Researcher: A phenylalanine on a target helix stands out at this site, just along the chain from a strand bearing leucine and isoleucine. The target is the nucleotidyl transferase AbiEii toxin of a type IV toxin-antitoxin system from Micromonosporaceae.

Its sequence is: MRARTGLSIGPVLAFEDAVGLKVRALHDRAAHRDFIDIHAANTQLSWIELETLGARHTAGFSLEELADRLGAIGERDPRAFLSYGLSESDIDELRSWAWRWESDIRTRLASGETGPEGPPEGEWDSYLDEL

The starting minibinder, 63 residues long, is: SINYLPFARAFVGGYILVRDEEDDIFIAQVISVDGDEVTLRDFATGEEYIYRADGDKLTLIAQ

Structure prediction before any mutation:
């Protein structure tokens, strides 16, 4: 996991924007680091705050899509989580956390919540494309 | 790409998204900037690394 001899960076961001873009990444692709980073961010920001920030940075943001991504964490190869230094119990906790968030979202959708709306266009797309 | 070196000095304490050699993207906090040398902290792990910045590319030089 420590193969960090060469990196690409985007512009310097406020914390909320960096987190918002990572929630977007979780929503759009759900890579292993996306779960890890947002789990860490959840120590400072609630699920509702994370959803709001993600939507602010994502055209076409959908709580249903986010829930689908969270629910699919079990399909991620655990060897990549281990390579980031997570123990097996850390992986179990990360999966449980993701499924609790998924369950919370699906309960709110069943009660009629439509979720936050994203911007009408991809204002933040260039940041991610330039990485 | 925007040249980050001058802006990194102005934004110590700010955050960046970083793509590594394995195409992973992570959140890093800018801890310090000394000329073209930038210290970043991985947000999720707390680990710190020193890089030489050249535009939007960082090359590990210490730690």
């Amino acid at each position: 996991m420590r193969a960090r001899t060469g990196l690409s960076i985007g512009p310097v961001l406020a914390f909320e924007d960096a987190v918002g873009l990572k929630v977007r990444a979780l929503h759009d692709r759900a890579a292993h680091r996306d779960f890890i980073d947002i789990h860490a961010a959840n120590t400072q920001l609630s699920w509702i705050e994370l959803e709001t920030l993600g939507a602010r940075h994502t055209a076409g943001f959908s709580l249903e899509e986010l829930a689908d991504r969270l629910g699919a964490i079990g399909e991620r190869d655990p060897r990549a989580f281990l390579s980031y230094g997570l123990s097996e119990s850390d992986i179990d906790e990360l999966r449980s956390w993701a499924w609790r968030w998924e369950s919370d979202i699906r309960t709110r959708l069943a009660s009629g919540e439509t979720g936050p709306e994203g911007p009408p266009e991809g204002e933040w797309d260039s940041y991610l494309d330039e990485l | 790409s925007i040249n980050y070196l001058p802006f990194a000095r102005a934004f110590v304490g700010g955050y960046i998204l970083v793509r590594d050699e394995e195409d992973d993207i992570f959140i890093a906090q800018v801890i310090s900037v000394d000329g073209d040398e930038v210290t970043l902290r991985d947000f999720a792990t707390g680990e710190e690394y020193i890089y030489r910045a050249d535009g939007d590319k960082l090359t590990l030089i210490a730690q």

Modeller: All the structures and outcomes here are computed rather than measured, so real binding may differ. Each candidate is compared with the reference, the best design so far, beginning with that starting sequence.

Researcher: What does Y15R do, in the binder's first strand?

Modeller: It gives a large predicted loss. Binder Y15 makes a backbone hydrogen bond with target L13 and rests against that phenylalanine, F15. With arginine, the binder cannot be placed reliably. A flexible, charged side chain is probably a poor substitute for a ring here.

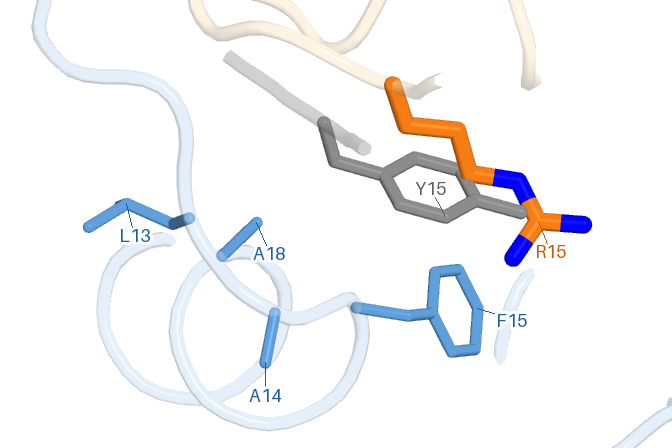
Y15R is shown with the old side chain in gray, the new one in orange, and target L13, A14, F15 and A18 in blue. In every panel, a dashed line is a polar contact in that particular model; the discussion ignores those that don't recur across predictions.

Researcher: And F43D, in a binder loop?

Modeller: Predicted binding is greatly reduced. Binder F43 lies against target F15, A40 and A41, whereas the aspartate candidate has no dependable bound arrangement. The likely cost is trading a broad hydrophobic surface for a small charged group that prefers water.

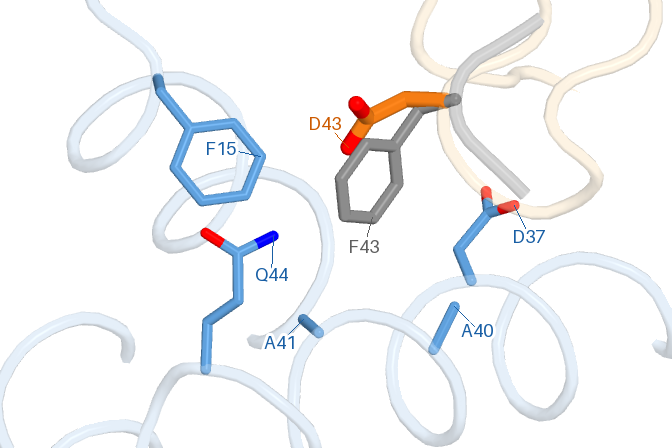
F43D is shown with target F15, D37, A40, A41 and Q44.

Researcher: How does L58Y fare, in the fifth strand?

Modeller: It comes out about even. Binder L58 touches target L7 and I9 and pairs its backbone with L7; tyrosine keeps only the I9 contact. Binder F26 also leaves target L7, and binder D56 loses its backbone bond to target I9. The contacts don't explain why this costs so little.

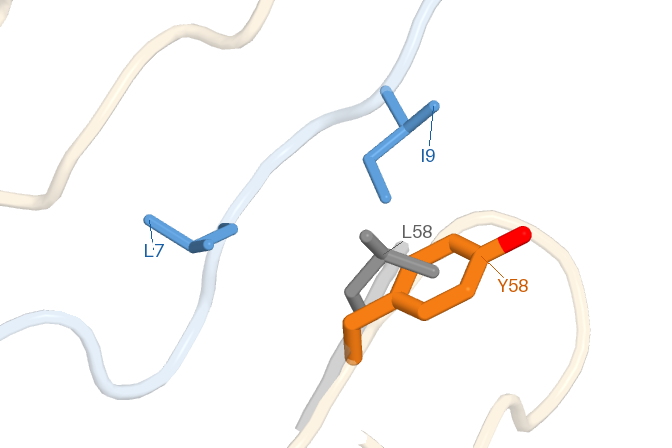
L58Y appears beside target L7 and I9.

Researcher: What about Y15K?

Modeller: That candidate is far inferior by the score. Where tyrosine meets target L13 and F15, lysine yields no trustworthy complex. As arginine behaves alike, the cause may be the missing ring, the added positive charge, or both.

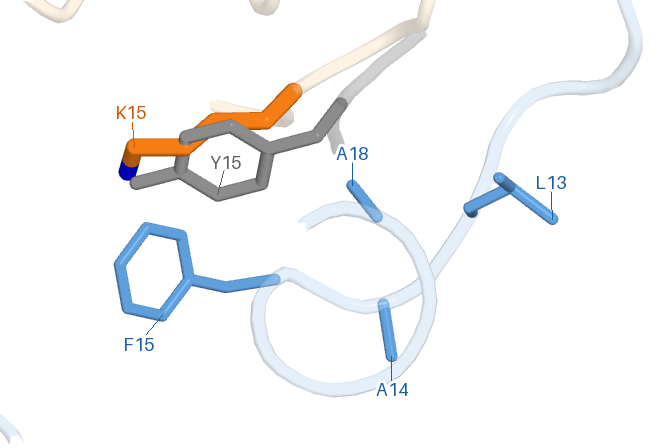
Y15K is drawn with target L13, A14, F15 and A18.

Researcher: What comes of I25E, in the second strand?

Modeller: A predicted loss. The backbone hydrogen bond to target K22 survives, but packing against target L131 goes. Glutamate forms a salt bridge with target R29 while approaching the like charge of target D34. Binder L17 and V18 also lose touch with target A18 and I9, respectively. The salt bridge apparently cannot repay those costs.

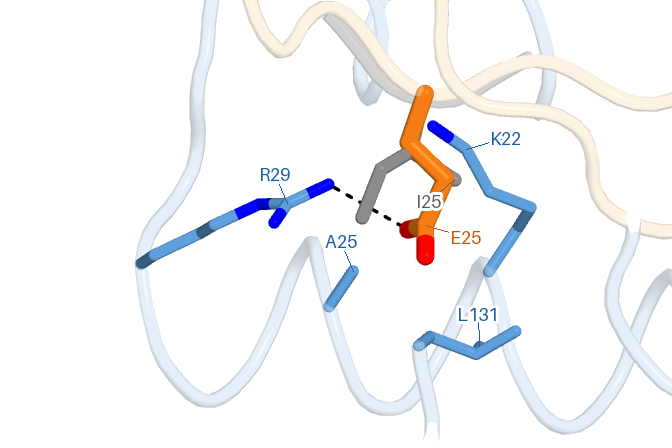
I25E is shown among target K22, A25, R29 and L131.

Researcher: And E47L, in the fourth strand?

Modeller: Predicted binding is essentially unchanged. Glutamate has no consistent partner on the target, while leucine reaches target M1. A chain end is often mobile, so touching it may be worth little.

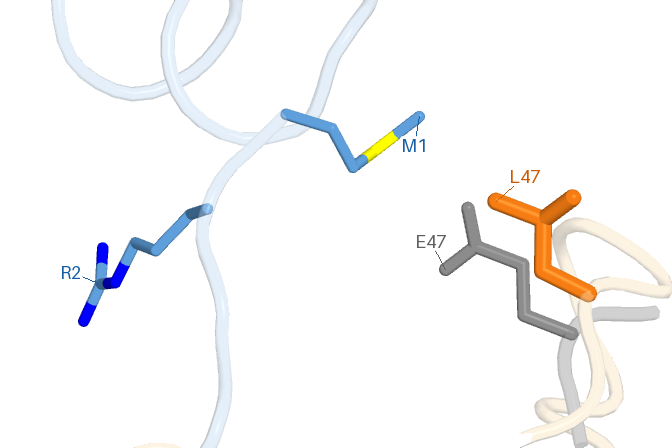
E47L appears with target M1 and R2.

Researcher: What does K57T do in the fifth strand?

Modeller: It ranks about level with the reference. Lysine's hydrogen bond to target S8 gives way to a glancing contact with target L7, and binder D56 loses its backbone bond to target I9. Neither bond seems essential.

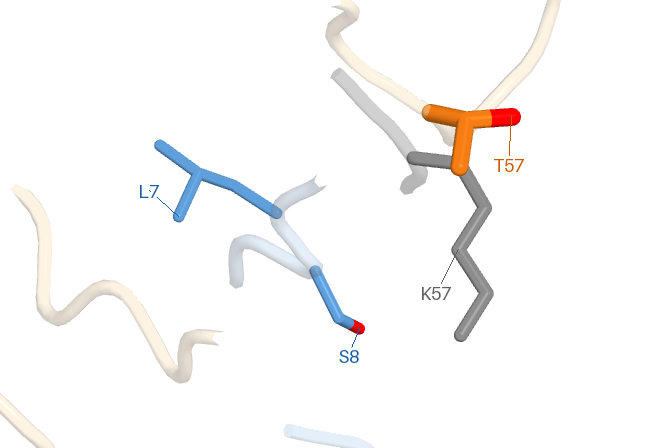
K57T is drawn beside target L7 and S8.

Researcher: How about the loop mutation E22V?

Modeller: There is no clear predicted gain or loss. Binder E22 has no lasting target contact, and valine only grazes target Y84, while binder E21 stops packing against target G6. The position looks peripheral in this design.

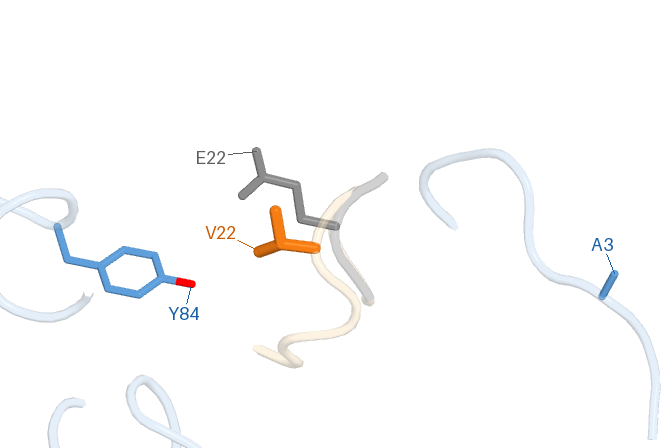
E22V is shown with target A3 and Y84.

Researcher: What happens with I27E, in the second strand?

Modeller: Predicted binding is sharply reduced. Binder I27 nestles among target A18, V19, K22 and D37, and its backbone hydrogen-bonds to D37. With glutamate, the binder's placement becomes uncertain. Burying a negative charge against nonpolar side chains and next to an aspartate is a plausible cause.

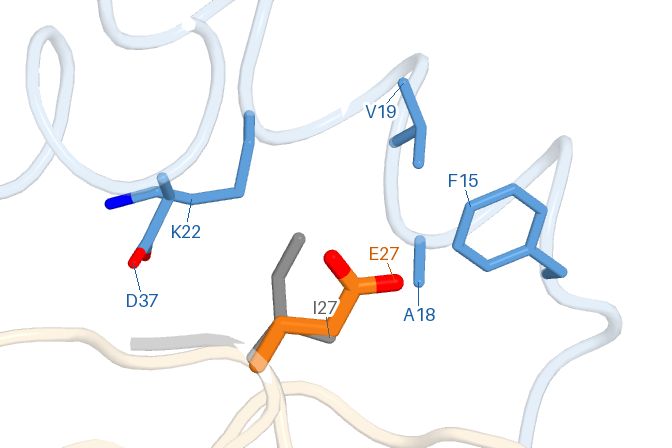
I27E is overlaid on the earlier design's pose, with target F15, A18, V19, K22 and D37.

Researcher: And R19F, in the first strand?

Modeller: The two designs are roughly tied, so the starting sequence is still the reference. Backbone pairing with target S8 persists. Phenylalanine removes a like charge near target R29 and exchanges arginine's packing and hydrogen bond with target L131 for packing against L128. Binder E21 loses hydrogen bonds to target T5 and G6, and binder F26 leaves target L7. These changes may cancel out.

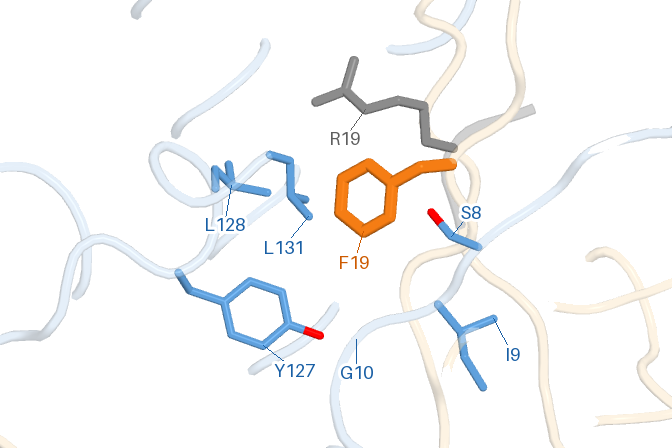
R19F appears with target S8, I9, G10, Y127, L128 and L131.

Researcher: What does F7E do, in the binder's first helix?

Modeller: It brings a predicted gain and is carried forward in the new reference. Neither side chain holds a steady contact with the target, so the contacts don't explain this. One possibility is that glutamate suits a position open to water better than phenylalanine does.

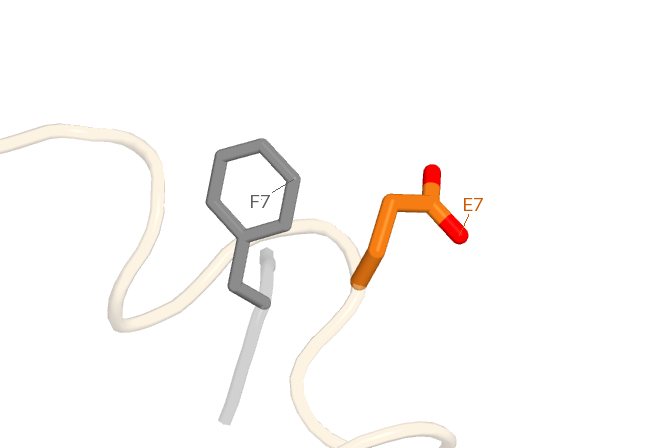
F7E is shown with the binders superimposed and no target residue near enough to draw.

Researcher: How does the loop mutation F11N compare?

Modeller: Predicted binding stays about the same. Both side chains lean on target V12, and binder D24 picks up packing against target Y84. The contact with V12 does not appear to require a ring.

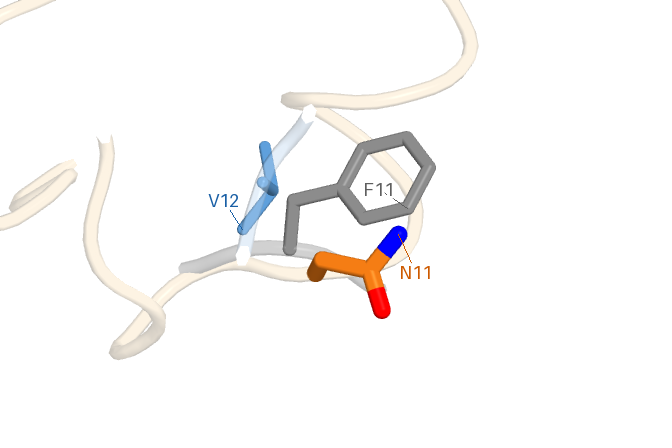
F11N is drawn next to target V12.

Researcher: What about I25Q?

Modeller: It is inferior by the score. Glutamine keeps the backbone bond to target K22, but both it and binder R19 lose their packing against target L131. Since neutral glutamine and charged glutamate both fall short, losing isoleucine's hydrophobic contact is a likelier explanation than charge alone.

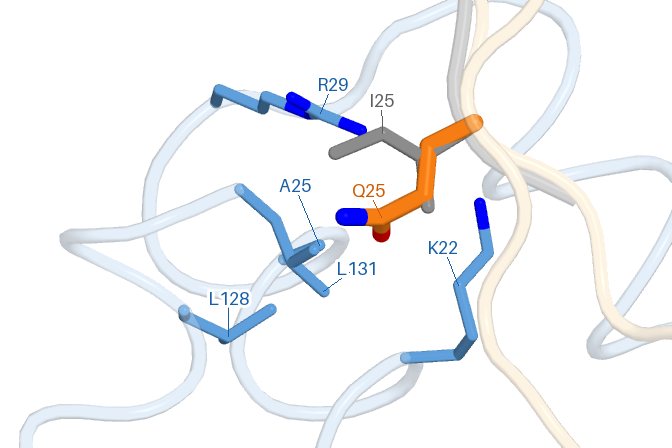
I25Q is shown with target K22, A25, R29, L128 and L131.

Researcher: And V18A, in the first strand?

Modeller: Predicted binding is improved, making F7E/V18A the reference. Valine touches target L7 and I9, and alanine only L7. However, binder E21 now lies against target R4 and hydrogen-bonds to the backbone of target R4 and T5. The smaller side chain may let the nearby binder loop settle more favorably against the target.

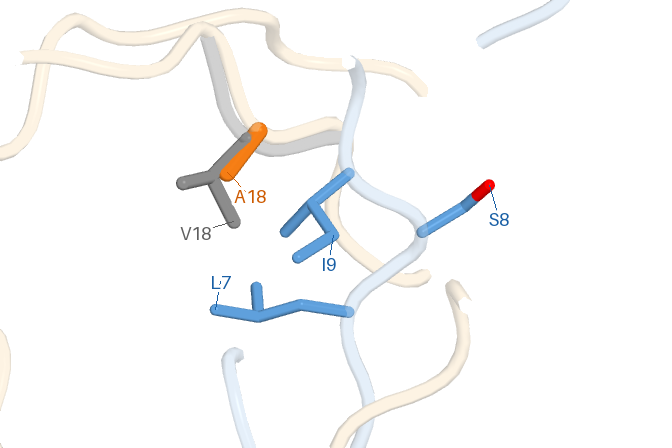
V18A appears alongside target L7, S8 and I9.

Researcher: What follows from D56N, in the loop before the fifth strand?

Modeller: No appreciable change in predicted binding. Aspartate and asparagine both touch target I9 and form a backbone hydrogen bond with it. Neither interaction needs a charge, which probably explains the tie.

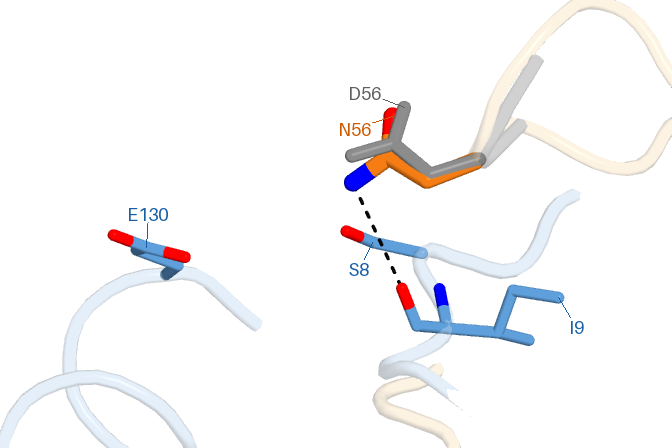
D56N is drawn with target S8, I9 and E130.

Researcher: And T59Q, within that strand?

Modeller: It is about equal to the reference by the score. Threonine and glutamine each just brush target T5, so the longer side chain seems to find nothing more to hold.

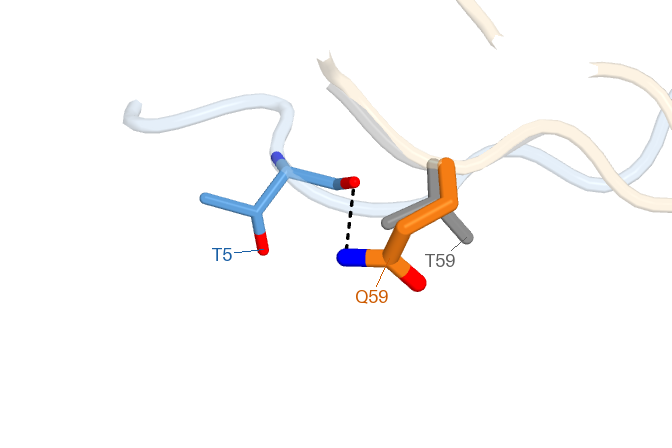
T59Q is shown near target T5.

Researcher: How does L58F fare?

Modeller: Predicted binding is effectively unchanged. Phenylalanine keeps the backbone bond with target L7 and the packing against target I9, but gives up packing against L7. As with tyrosine, a ring appears to be tolerated without adding anything.

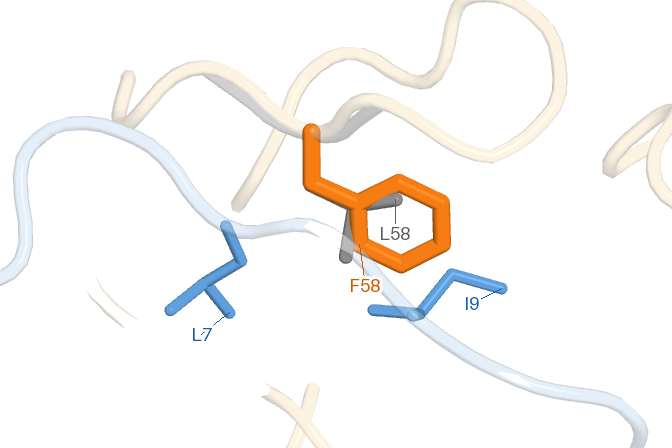
L58F appears with target L7 and I9.

Researcher: What does A8L do, in the first helix?

Modeller: This candidate is superior by the score and becomes the reference. Alanine makes no regular target contact, whereas leucine reaches target I9. Binder Y4 now meets I9 too, and binder E7 touches target P11 and hydrogen-bonds to the backbone of target V12. Binder D56 gives up packing against I9, and binder K57 its hydrogen bond to target S8. The larger hydrophobic side chain plausibly anchors the helix to the interface.

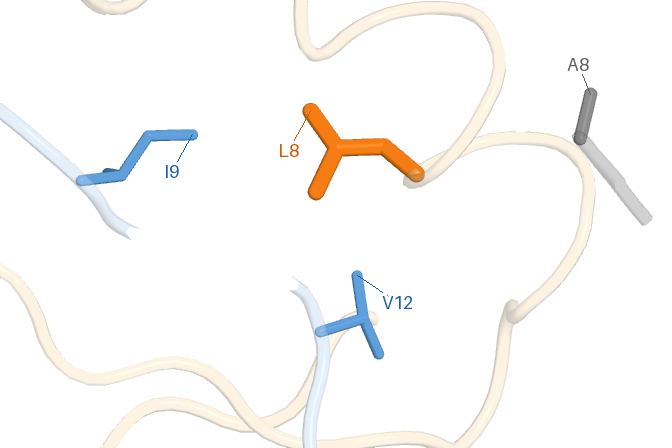
A8L is shown with the binders superimposed, beside target I9 and V12.

Researcher: Which design ranks highest overall?

Modeller: F7E/A8L/V18A, which shows a large predicted gain over the start and has a confidently modelled interface.

Its sequence is: SINYLPELRAFVGGYILARDEEDDIFIAQVISVDGDEVTLRDFATGEEYIYRADGDKLTLIAQ

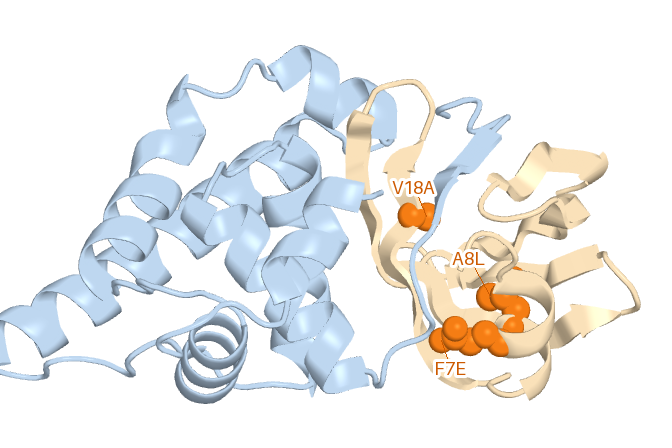
The whole final complex has the target in pale blue, the binder in pale orange, and the side chains of F7E/A8L/V18A as orange spheres.

Researcher: So what does this target want from a binder?

Modeller: The predictions favor backbone pairing along the target's stretch from T5 to L13, supplied by binder Y15, L17, R19, D56, L58 and L60. Around it they favor hydrophobic packing: aromatic binder Y15 and F43 against target F15, aliphatic binder I27 against target A18 and V19, and nonpolar binder I25 against target L131. Binder D42 also forms salt bridges with target R4 and R33, though no mutation tests their worth.

Preferred size varies along the target strand, with a small alanine at binder position 18 beside target L7, and a larger leucine at binder position 8 reaching target I9. Glutamate is favored over phenylalanine at binder position 7, while binder positions 11, 19, 22, 47 and 56 to 59 accept the mutations tried with little predicted effect. The changes to avoid, by these predictions, are a positive charge at binder position 15, a negative charge at 27 or 43, and a polar side chain at 25, even one that gains a salt bridge.